# A nanobody substitution series against cysteine-rich DPF motif domain-containing protein 1

Phe50 sat in an Asp-Pro-Phe loop of the target, cysteine-rich DPF motif domain-containing protein 1, with much of the starting nanobody's interface gathered around its ring. Every structure and outcome here was computed, and none was measured.

Target sequence: MDSSKEPEPTGEFKCQLCGLTAPYTYYGQKPPNTHSIVILEDSYVMKDPFTPDKEKFLILGSLCSLCRRAVCVGAECSLFYTKRFCLPCVNENLQAFPLEIQEDMDKRKPQSKCLTRKKKDSRT

Starting nanobody: EVQLVESGGGLVQPGRSLTLSCAASGFPVSKNYMGWYRQAPGKQRELVAAILLNTLTYADSVKGRFTISRDNAKNSIYLQMNSLRPEDTALYYCAAYLFPTGRFYWGQGTQVTVSS

Predicted structure:
């Protein structure tokens, strides 16, 4: 339901790990009305509703480079290392990541439902 | 029901620091877009700082001096204001942009006055 400063969303982004749901206005690497920004990978973005500057946008998330699930950029859900990876995929392929990422993952507490990765895949 | 309650405003001398707090209820700050706006007399309300997920945004006039932060356990956001200047004098509002509806919510404001 729109109010006064709503963007024109293209669709709804939903993080498949934490459930964050937000309207996005563009999917791709070159959001419209930006001159100096090229995103490193196709990403879901929204117009920043807190500013009238049409060149401002927020990156919501992208697709995990391994499992292709949509994940937000929140540190509890994904990380970026040359590409975006969801944390479950990082854990399943930990030795393929630099040591500092391995150490960071070792420090983290298990996430509730997402941590153990679904043997029969993501339910609920 | 959604509520935003600001606190921490006051009268301070230039160059000093102040911390504003905003306690939110009715929604989690961790999954919504939160920010601080300010309005000086005779001027339009302007964004000061905002936080969504890992993204922090600041107005050019406050970069390097102000820091927004979030405490999910207390369901609150904060604005640390260092090196205050007279032009920072304003009524400061906590704001929330709630997903997925896209509705804005505002607090009542807390006055910050910077003068010698």
């Amino acid at each position: 339901m729109d109010s006064s400063k709503e963007p024109e969303p293209t669709g709804e982004f939903k993080c498949q790990l934490c459930g964050l749901t937000a309207p996005y206005t563009y999917y791709g690497q070159k959001p419209p009305n930006t001159h100096s920004i090229v995103i490193l990978e196709d990403s879901y973005v929204m117009k920043d509703p807190f500013t009238p500057d049409k060149e401002k946008f927020l990156i919501l998330g992208s697709l995990c480079s391994l499992c292709r699930r949509a994940v937000c950029v929140g540190a509890e859900c994904s990380l970026f290392y040359t590409k975006r990876f969801c944390l479950p995929c990082v854990n399943e392929n930990l030795q393929a990541f630099p040591l500092e990422i391995q150490e960071d993952m070792d420090k983290r507490k298990p996430q509730s439902k997402c941590l153990t990765r679904k043997k029969k895949d993501s339910r609920t | 029901e959604v509520q935003l309650v600001e606190s921490g405003g006051g009268l301070v001398q230039p160059g000093r620091s102040l911390t504003l707090s905003c306690a939110a209820s009715g929604f989690p700050v961790s999954k919504n877009y939160m920010g601080w706006y300010r309005q000086a007399p005779g001027k339009q309300r302007e964004l000061v700082a905002a936080i969504l997920l890992n993204t922090l945004t600041y107005a050019d006039s406050v970069k390097g001096r102000f820091t927004i932060s979030r405490d999910n356990a207390k369901n609150s956001i904060y604005l640390q204001m260092n090196s205050l200047r007279p032009e920072d004098t304003a009524l400061y509002y906590c704001a929330a942009y709630l997903f997925p509806t896209g509705r804005f919510y505002w607090g009542q404001g807390t006055q910050v006055t910077v003068s010698s």

Numbering runs sequentially along each chain, without an antibody scheme. The binder surrounded target Phe50 with Tyr33 in CDR1, framework residues Tyr37 and Leu47, Ala50 in CDR2, and Tyr97 and Phe104 in CDR3. Elsewhere, binder Leu53 and Asn54 met the target's Val73–Gly74 loop, while binder Phe99 rested on the target's strands.

## Step 1: Phe99→Tyr

Binder Phe99, in CDR3, lay against target Ala22, Pro23 and Met46. Adding a hydroxyl brought a large predicted loss. The variant could not be placed reliably, though one possibility is that this nonpolar patch accommodated a longer, polar-tipped ring badly.

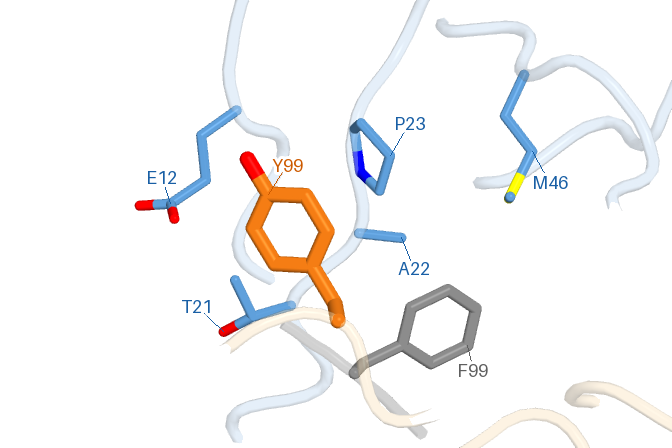
Phe99→Tyr, with the old side chain gray, the new one orange, and target Glu12, Thr21, Ala22, Pro23 and Met46 blue. The close-ups each come from a single predicted structure, whose polar contacts are dashed; some don't hold up in repeat predictions, and the text doesn't count them.

## Step 2: Tyr33→His + Gly102→Tyr

Binder Tyr33 hydrogen-bonded to target Asp48 and also touched Pro49, Phe50 and Leu58, whereas Gly102 in CDR3 had no consistent partner. The variant was a far poorer predicted binder than the baseline. Its binding geometry was uncertain, and neither substitution could be blamed separately.

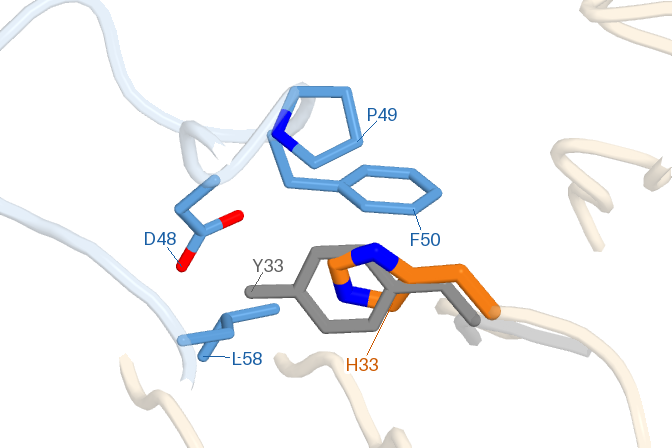
Tyr33→His beside target Asp48, Pro49, Phe50 and Leu58.

## Step 3: Tyr97→Trp + Phe104→Leu

Both original CDR3 rings pressed against target Pro49 and Phe50. Replacing them gave a predicted loss. Trp97 kept both partners, but Leu104 only grazed Phe50. Thinner coverage of the loop may have been responsible, although the bulkier indole could also have contributed.

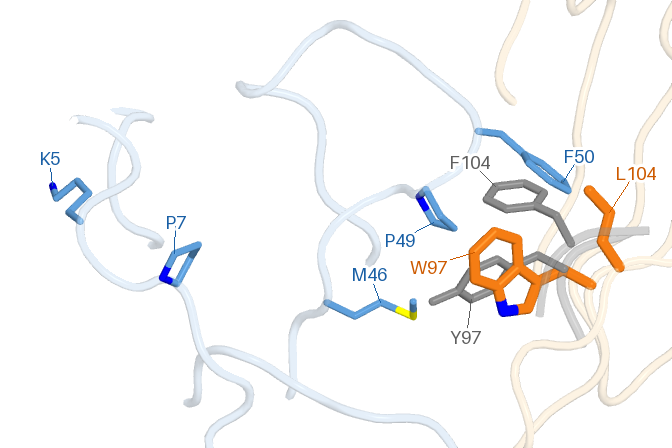
Tyr97→Trp + Phe104→Leu near target Met46, Pro49 and Phe50.

## Step 4: Gly35→Asn + Phe99→Tyr

Gly35 in CDR1 just brushed target Phe50, and binder Phe99 covered target Ala22, Pro23 and Met46. Predicted binding fell sharply. No dependable arrangement emerged, and since Tyr99 alone had already been very costly, the effect of Asn35 remained unknown.

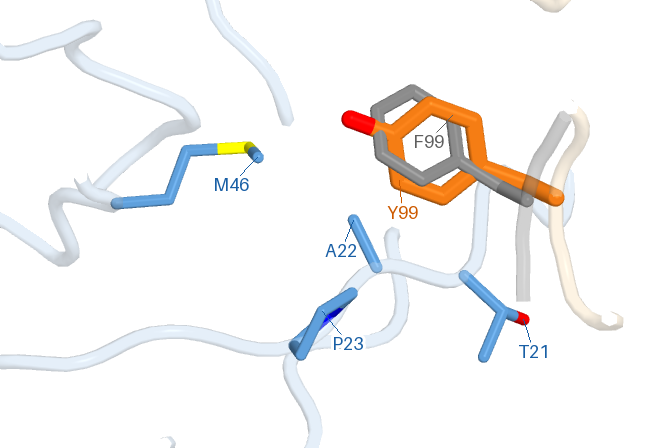
Phe99→Tyr laid onto the baseline's pose, with target Thr21, Ala22, Pro23 and Met46.

## Step 5: Ala95→Met + Phe99→Tyr

Ala95, at the base of CDR3, made marginal contact with target Phe50, while binder Phe99 occupied the patch around target Ala22. The pair produced a large predicted loss. The complex was again too uncertain to interpret, but Met95 evidently did not compensate for the tyrosine.

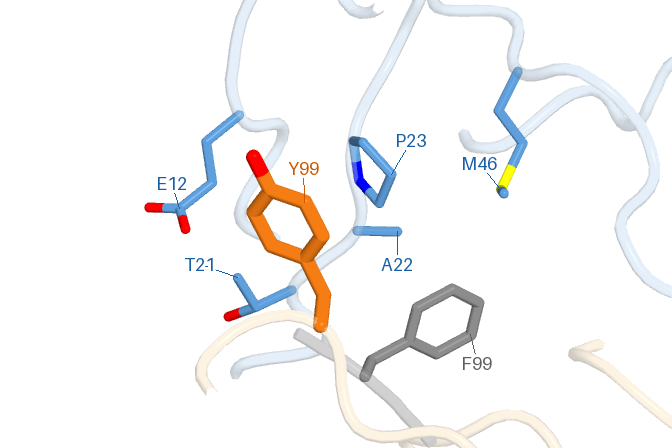
Phe99→Tyr among target Glu12, Thr21, Ala22, Pro23 and Met46.

## Step 6: Met34→Tyr

Met34 in CDR1 scarcely reached target Phe50. With tyrosine there, the nanobody was a much poorer predicted binder and had no trustworthy placement. The contacts did not explain this. The position usually points into the nanobody's core, so a rigid ring may have disturbed the support for CDR1.

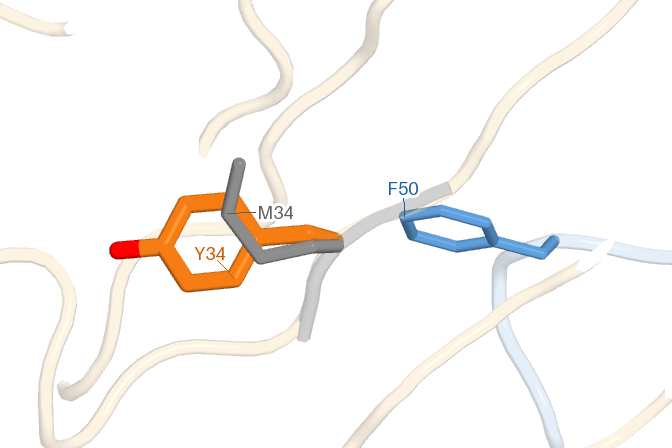
Met34→Tyr with target Phe50.

## Step 7: Thr57→Arg

Thr57 in CDR2 was only just within reach of target Asp48. Arginine yielded a predicted gain and entered the baseline. Arg57 formed a salt bridge with Asp48 and a hydrogen bond to the backbone of target Phe57. Its length and positive charge probably let it engage groups that threonine was too short to use.

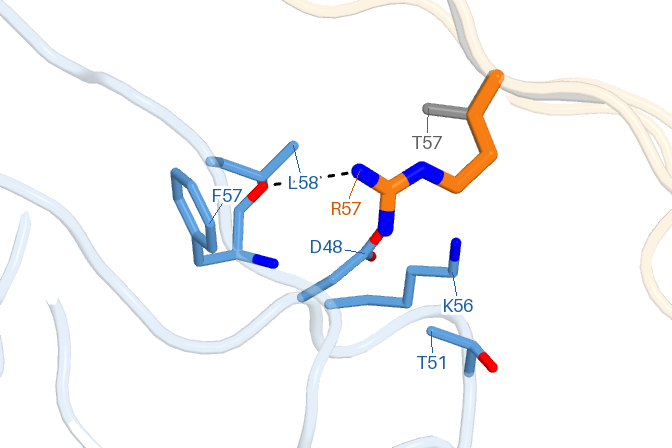
Thr57→Arg with target Asp48, Lys56, Phe57 and Leu58.

## Step 8: Leu53→Lys + Phe104→Leu

Leu53 in CDR2 nestled among target Leu20, Cys72, Val73 and Gly74, and binder Phe104 covered target Pro49 and Phe50. Predicted binding was essentially unchanged, so the baseline stood.

Lys53 gave up Val73 but made a salt bridge with target Glu76, while Leu104 kept only Phe50. Binder Lys31 and Leu52 also lost their packing against target Cys18 and Leu58, respectively. The new charge pair may have offset the reduced packing.

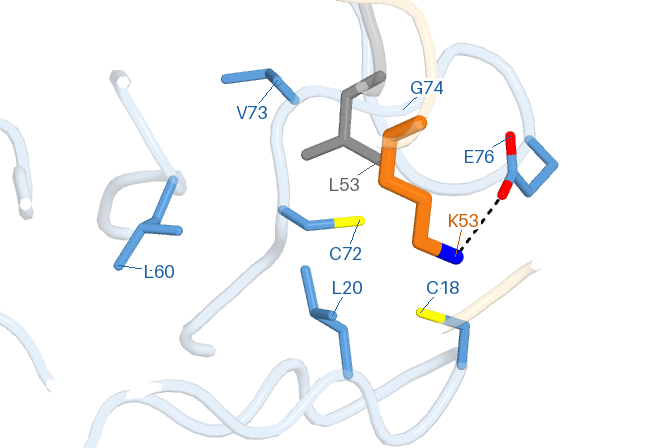
Leu53→Lys near target Leu20, Cys72, Val73, Gly74 and Glu76.

## Step 9: Ala96→Ile + Tyr97→Leu

In CDR3, Ala96 skimmed target Phe50 and Tyr97 leaned on both Pro49 and Phe50. A predicted loss followed. Leu97 retained those partners, Ile96 found no lasting one, and binder Phe104 came away from Pro49. Binder Leu53 and Thr55 picked up target Leu60 and Leu58, respectively, but this apparently did not make up for a poorer CDR3 fit.

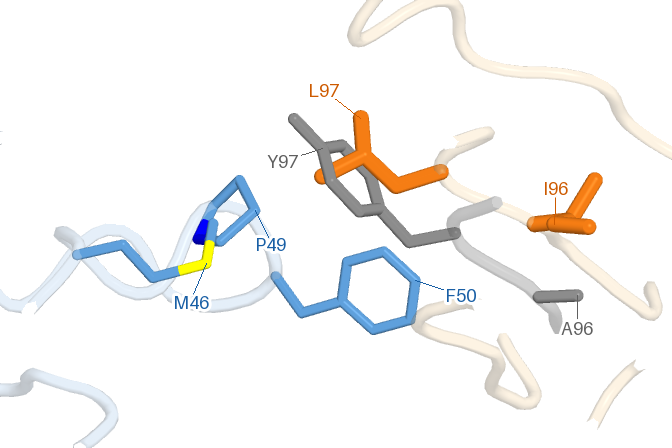
Ala96→Ile + Tyr97→Leu beside target Met46, Pro49 and Phe50.

## Step 10: Tyr33→Leu

Binder Tyr33 combined a hydrogen bond to target Asp48 with packing across that loop and Leu58. The leucine variant was a poorer predicted binder. Leu33 still touched Pro49, Phe50 and Leu58, and binder Leu53 gained target Leu60, but position 33 no longer engaged Asp48. This suggested that tyrosine's reach and hydroxyl supplied something hydrophobic contact alone could not.

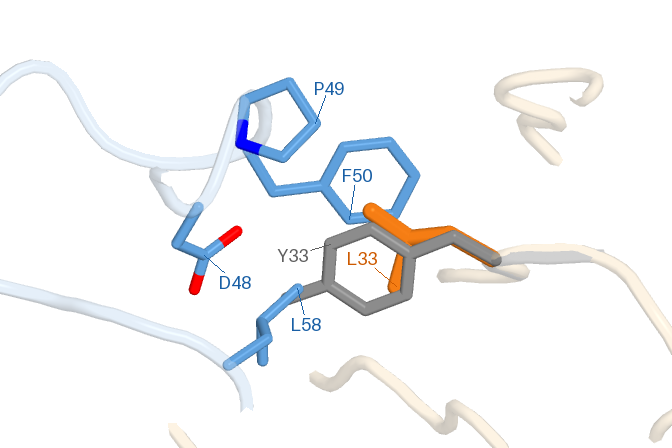
Tyr33→Leu with target Asp48, Pro49, Phe50 and Leu58.

## Step 11: Phe99→Tyr

Binder Phe99, still against target Ala22, Pro23 and Met46, was now substituted with Arg57 present. The predicted loss was large. Tyr99 hydrogen-bonded to target Glu12 and touched Thr21, Ala22 and Pro23, but left Met46. Satisfying the hydroxyl may have drawn the ring out of its hydrophobic seat, a reminder that an extra hydrogen bond need not help.

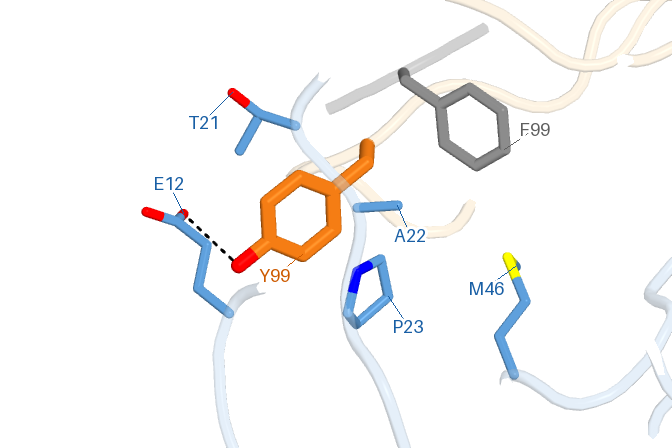
Phe99→Tyr alongside target Glu12, Thr21, Ala22, Pro23 and Met46.

## Step 12: Leu53→Met + Phe99→Tyr

Binder Leu53 contacted target Leu20 and Cys72 through Gly74, while binder Phe99 met target Ala22, Pro23 and Met46. This combination made a far poorer predicted binder.

Met53 exchanged Gly74 for target Leu60, and Tyr99 again bonded to Glu12 and left Met46. Binder Thr55 gained target Leu58 as binder Leu52 lost it, and binder Lys31 lost target Cys18. Given its effect alone, Tyr99 was the likeliest cause.

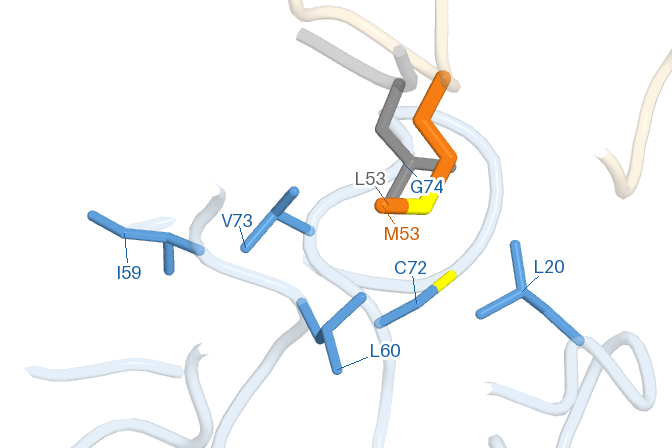
Leu53→Met among target Leu20, Leu60, Cys72, Val73 and Gly74.

## Step 13: Tyr97→Phe + Phe104→Val

Binder Tyr97 and Phe104 shared target Pro49 and Phe50. Trimming both led to a predicted loss. Phe97 held its contacts and binder Thr55 gained target Leu58, but Val104 had no persistent partner. Valine was plausibly too short, though the missing hydroxyl at 97 could also have mattered.

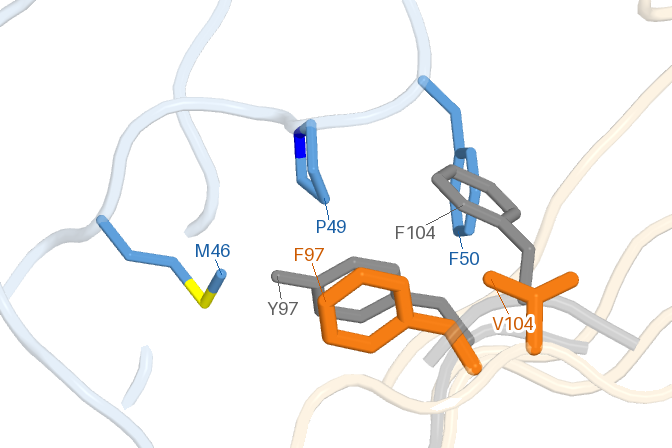
Tyr97→Phe + Phe104→Val near target Met46, Pro49 and Phe50.

## Step 14: Lys31→Leu + Thr55→Gln

Lys31 in CDR1 rested on target Cys18, and Thr55 in CDR2 lightly touched target Leu58. The result was a better predicted binder, and both substitutions joined Arg57 in the baseline.

Leu31 contacted target Cys18 and Leu20. Gln55 lay along target Leu58 and Ile59 and hydrogen-bonded to the Ile59 backbone. Broader nonpolar contact, an amide long enough to reach the strand, or both could have supplied the gain.

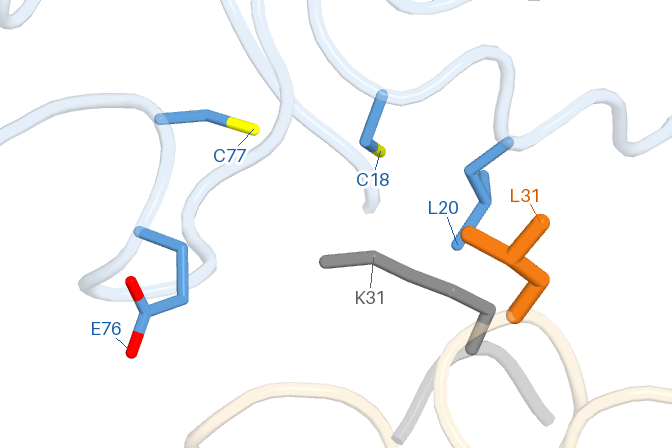
Lys31→Leu with target Cys18, Leu20, Glu76 and Cys77.

## Step 15: Tyr33→Thr + Arg57→Thr

Both binder residues engaged target Asp48. Tyr33 also touched target Pro49, Phe50 and Leu58, and Arg57 met target Lys56 and the Phe57 backbone. Shortening them caused a large predicted loss.

Thr33 kept only Phe50 and Thr57 hardly reached Asp48, although binder Ala95 gained contact with Phe50. Losing both polar links to Asp48 probably mattered, consistent with steps 7 and 10.

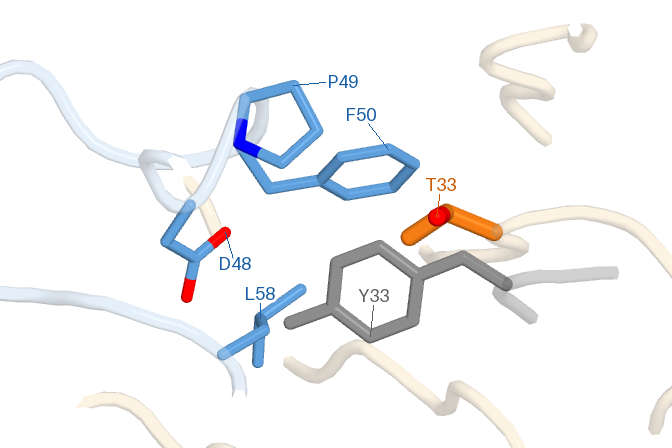
Tyr33→Thr beside target Asp48, Pro49, Phe50 and Leu58.

## Step 16: Phe99→Leu + Phe104→Arg

In this baseline, binder Phe99 touched target Thr21, Ala22, Pro23 and Met46, and binder Phe104 covered target Pro49 and Phe50. Exchanging the two rings gave a predicted gain, and both substitutions were kept.

Leu99 settled against target Leu20, Ala22 and Met46, retaining the methionine that tyrosine had left. Arg104 lay on Pro49 and hydrogen-bonded to its backbone. A compact hydrophobe and a long hydrogen-bond donor may each have suited their sites, but neither was tried alone.

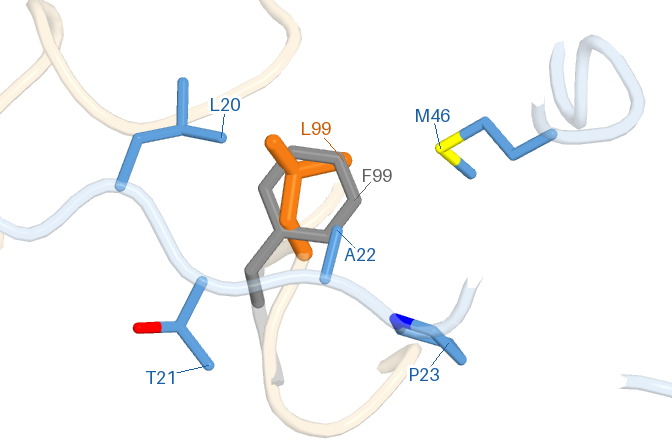
Phe99→Leu among target Leu20, Thr21, Ala22, Pro23 and Met46.

## The resulting design

The best design, a far better predicted binder than the start, carried Lys31→Leu + Thr55→Gln + Thr57→Arg + Phe99→Leu + Phe104→Arg. Its interface was modelled with confidence.

Final sequence: EVQLVESGGGLVQPGRSLTLSCAASGFPVSLNYMGWYRQAPGKQRELVAAILLNQLRYADSVKGRFTISRDNAKNSIYLQMNSLRPEDTALYYCAAYLLPTGRRYWGQGTQVTVSS

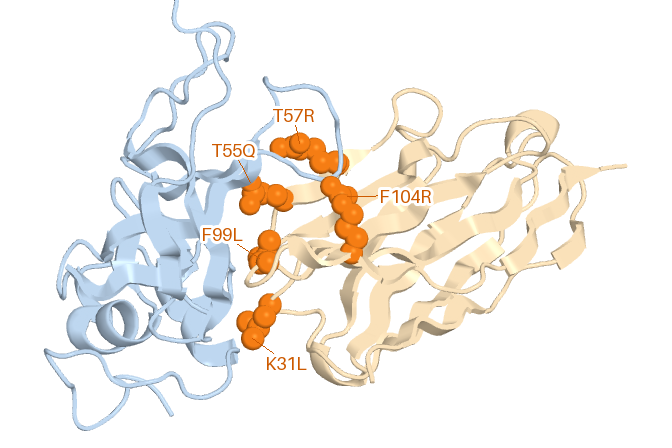
The whole final complex, with the target pale blue, the binder pale orange, and side chains that differ from the start as orange spheres.

## What this target wants from a binder

The predictions favored enclosing target Pro49 and Phe50 while giving Asp48 polar partners. Binder Tyr33 did both jobs, Arg57 added a salt bridge, and Tyr97 supplied aromatic packing. Binder Tyr37, Leu47 and Ala50 completed the enclosure but were never varied.

On the binder, the preferred combinations placed leucines at 31 and 99, both reaching target Leu20, and long polar side chains at 55 and 104, where glutamine and arginine bonded to the target's backbone.

The predictions argued against tyrosine at binder positions 99 or 34, and against giving up Tyr33 or Arg57. Replacing Tyr97, or putting leucine or valine at 104, never brought a predicted gain, though that evidence came only from paired substitutions.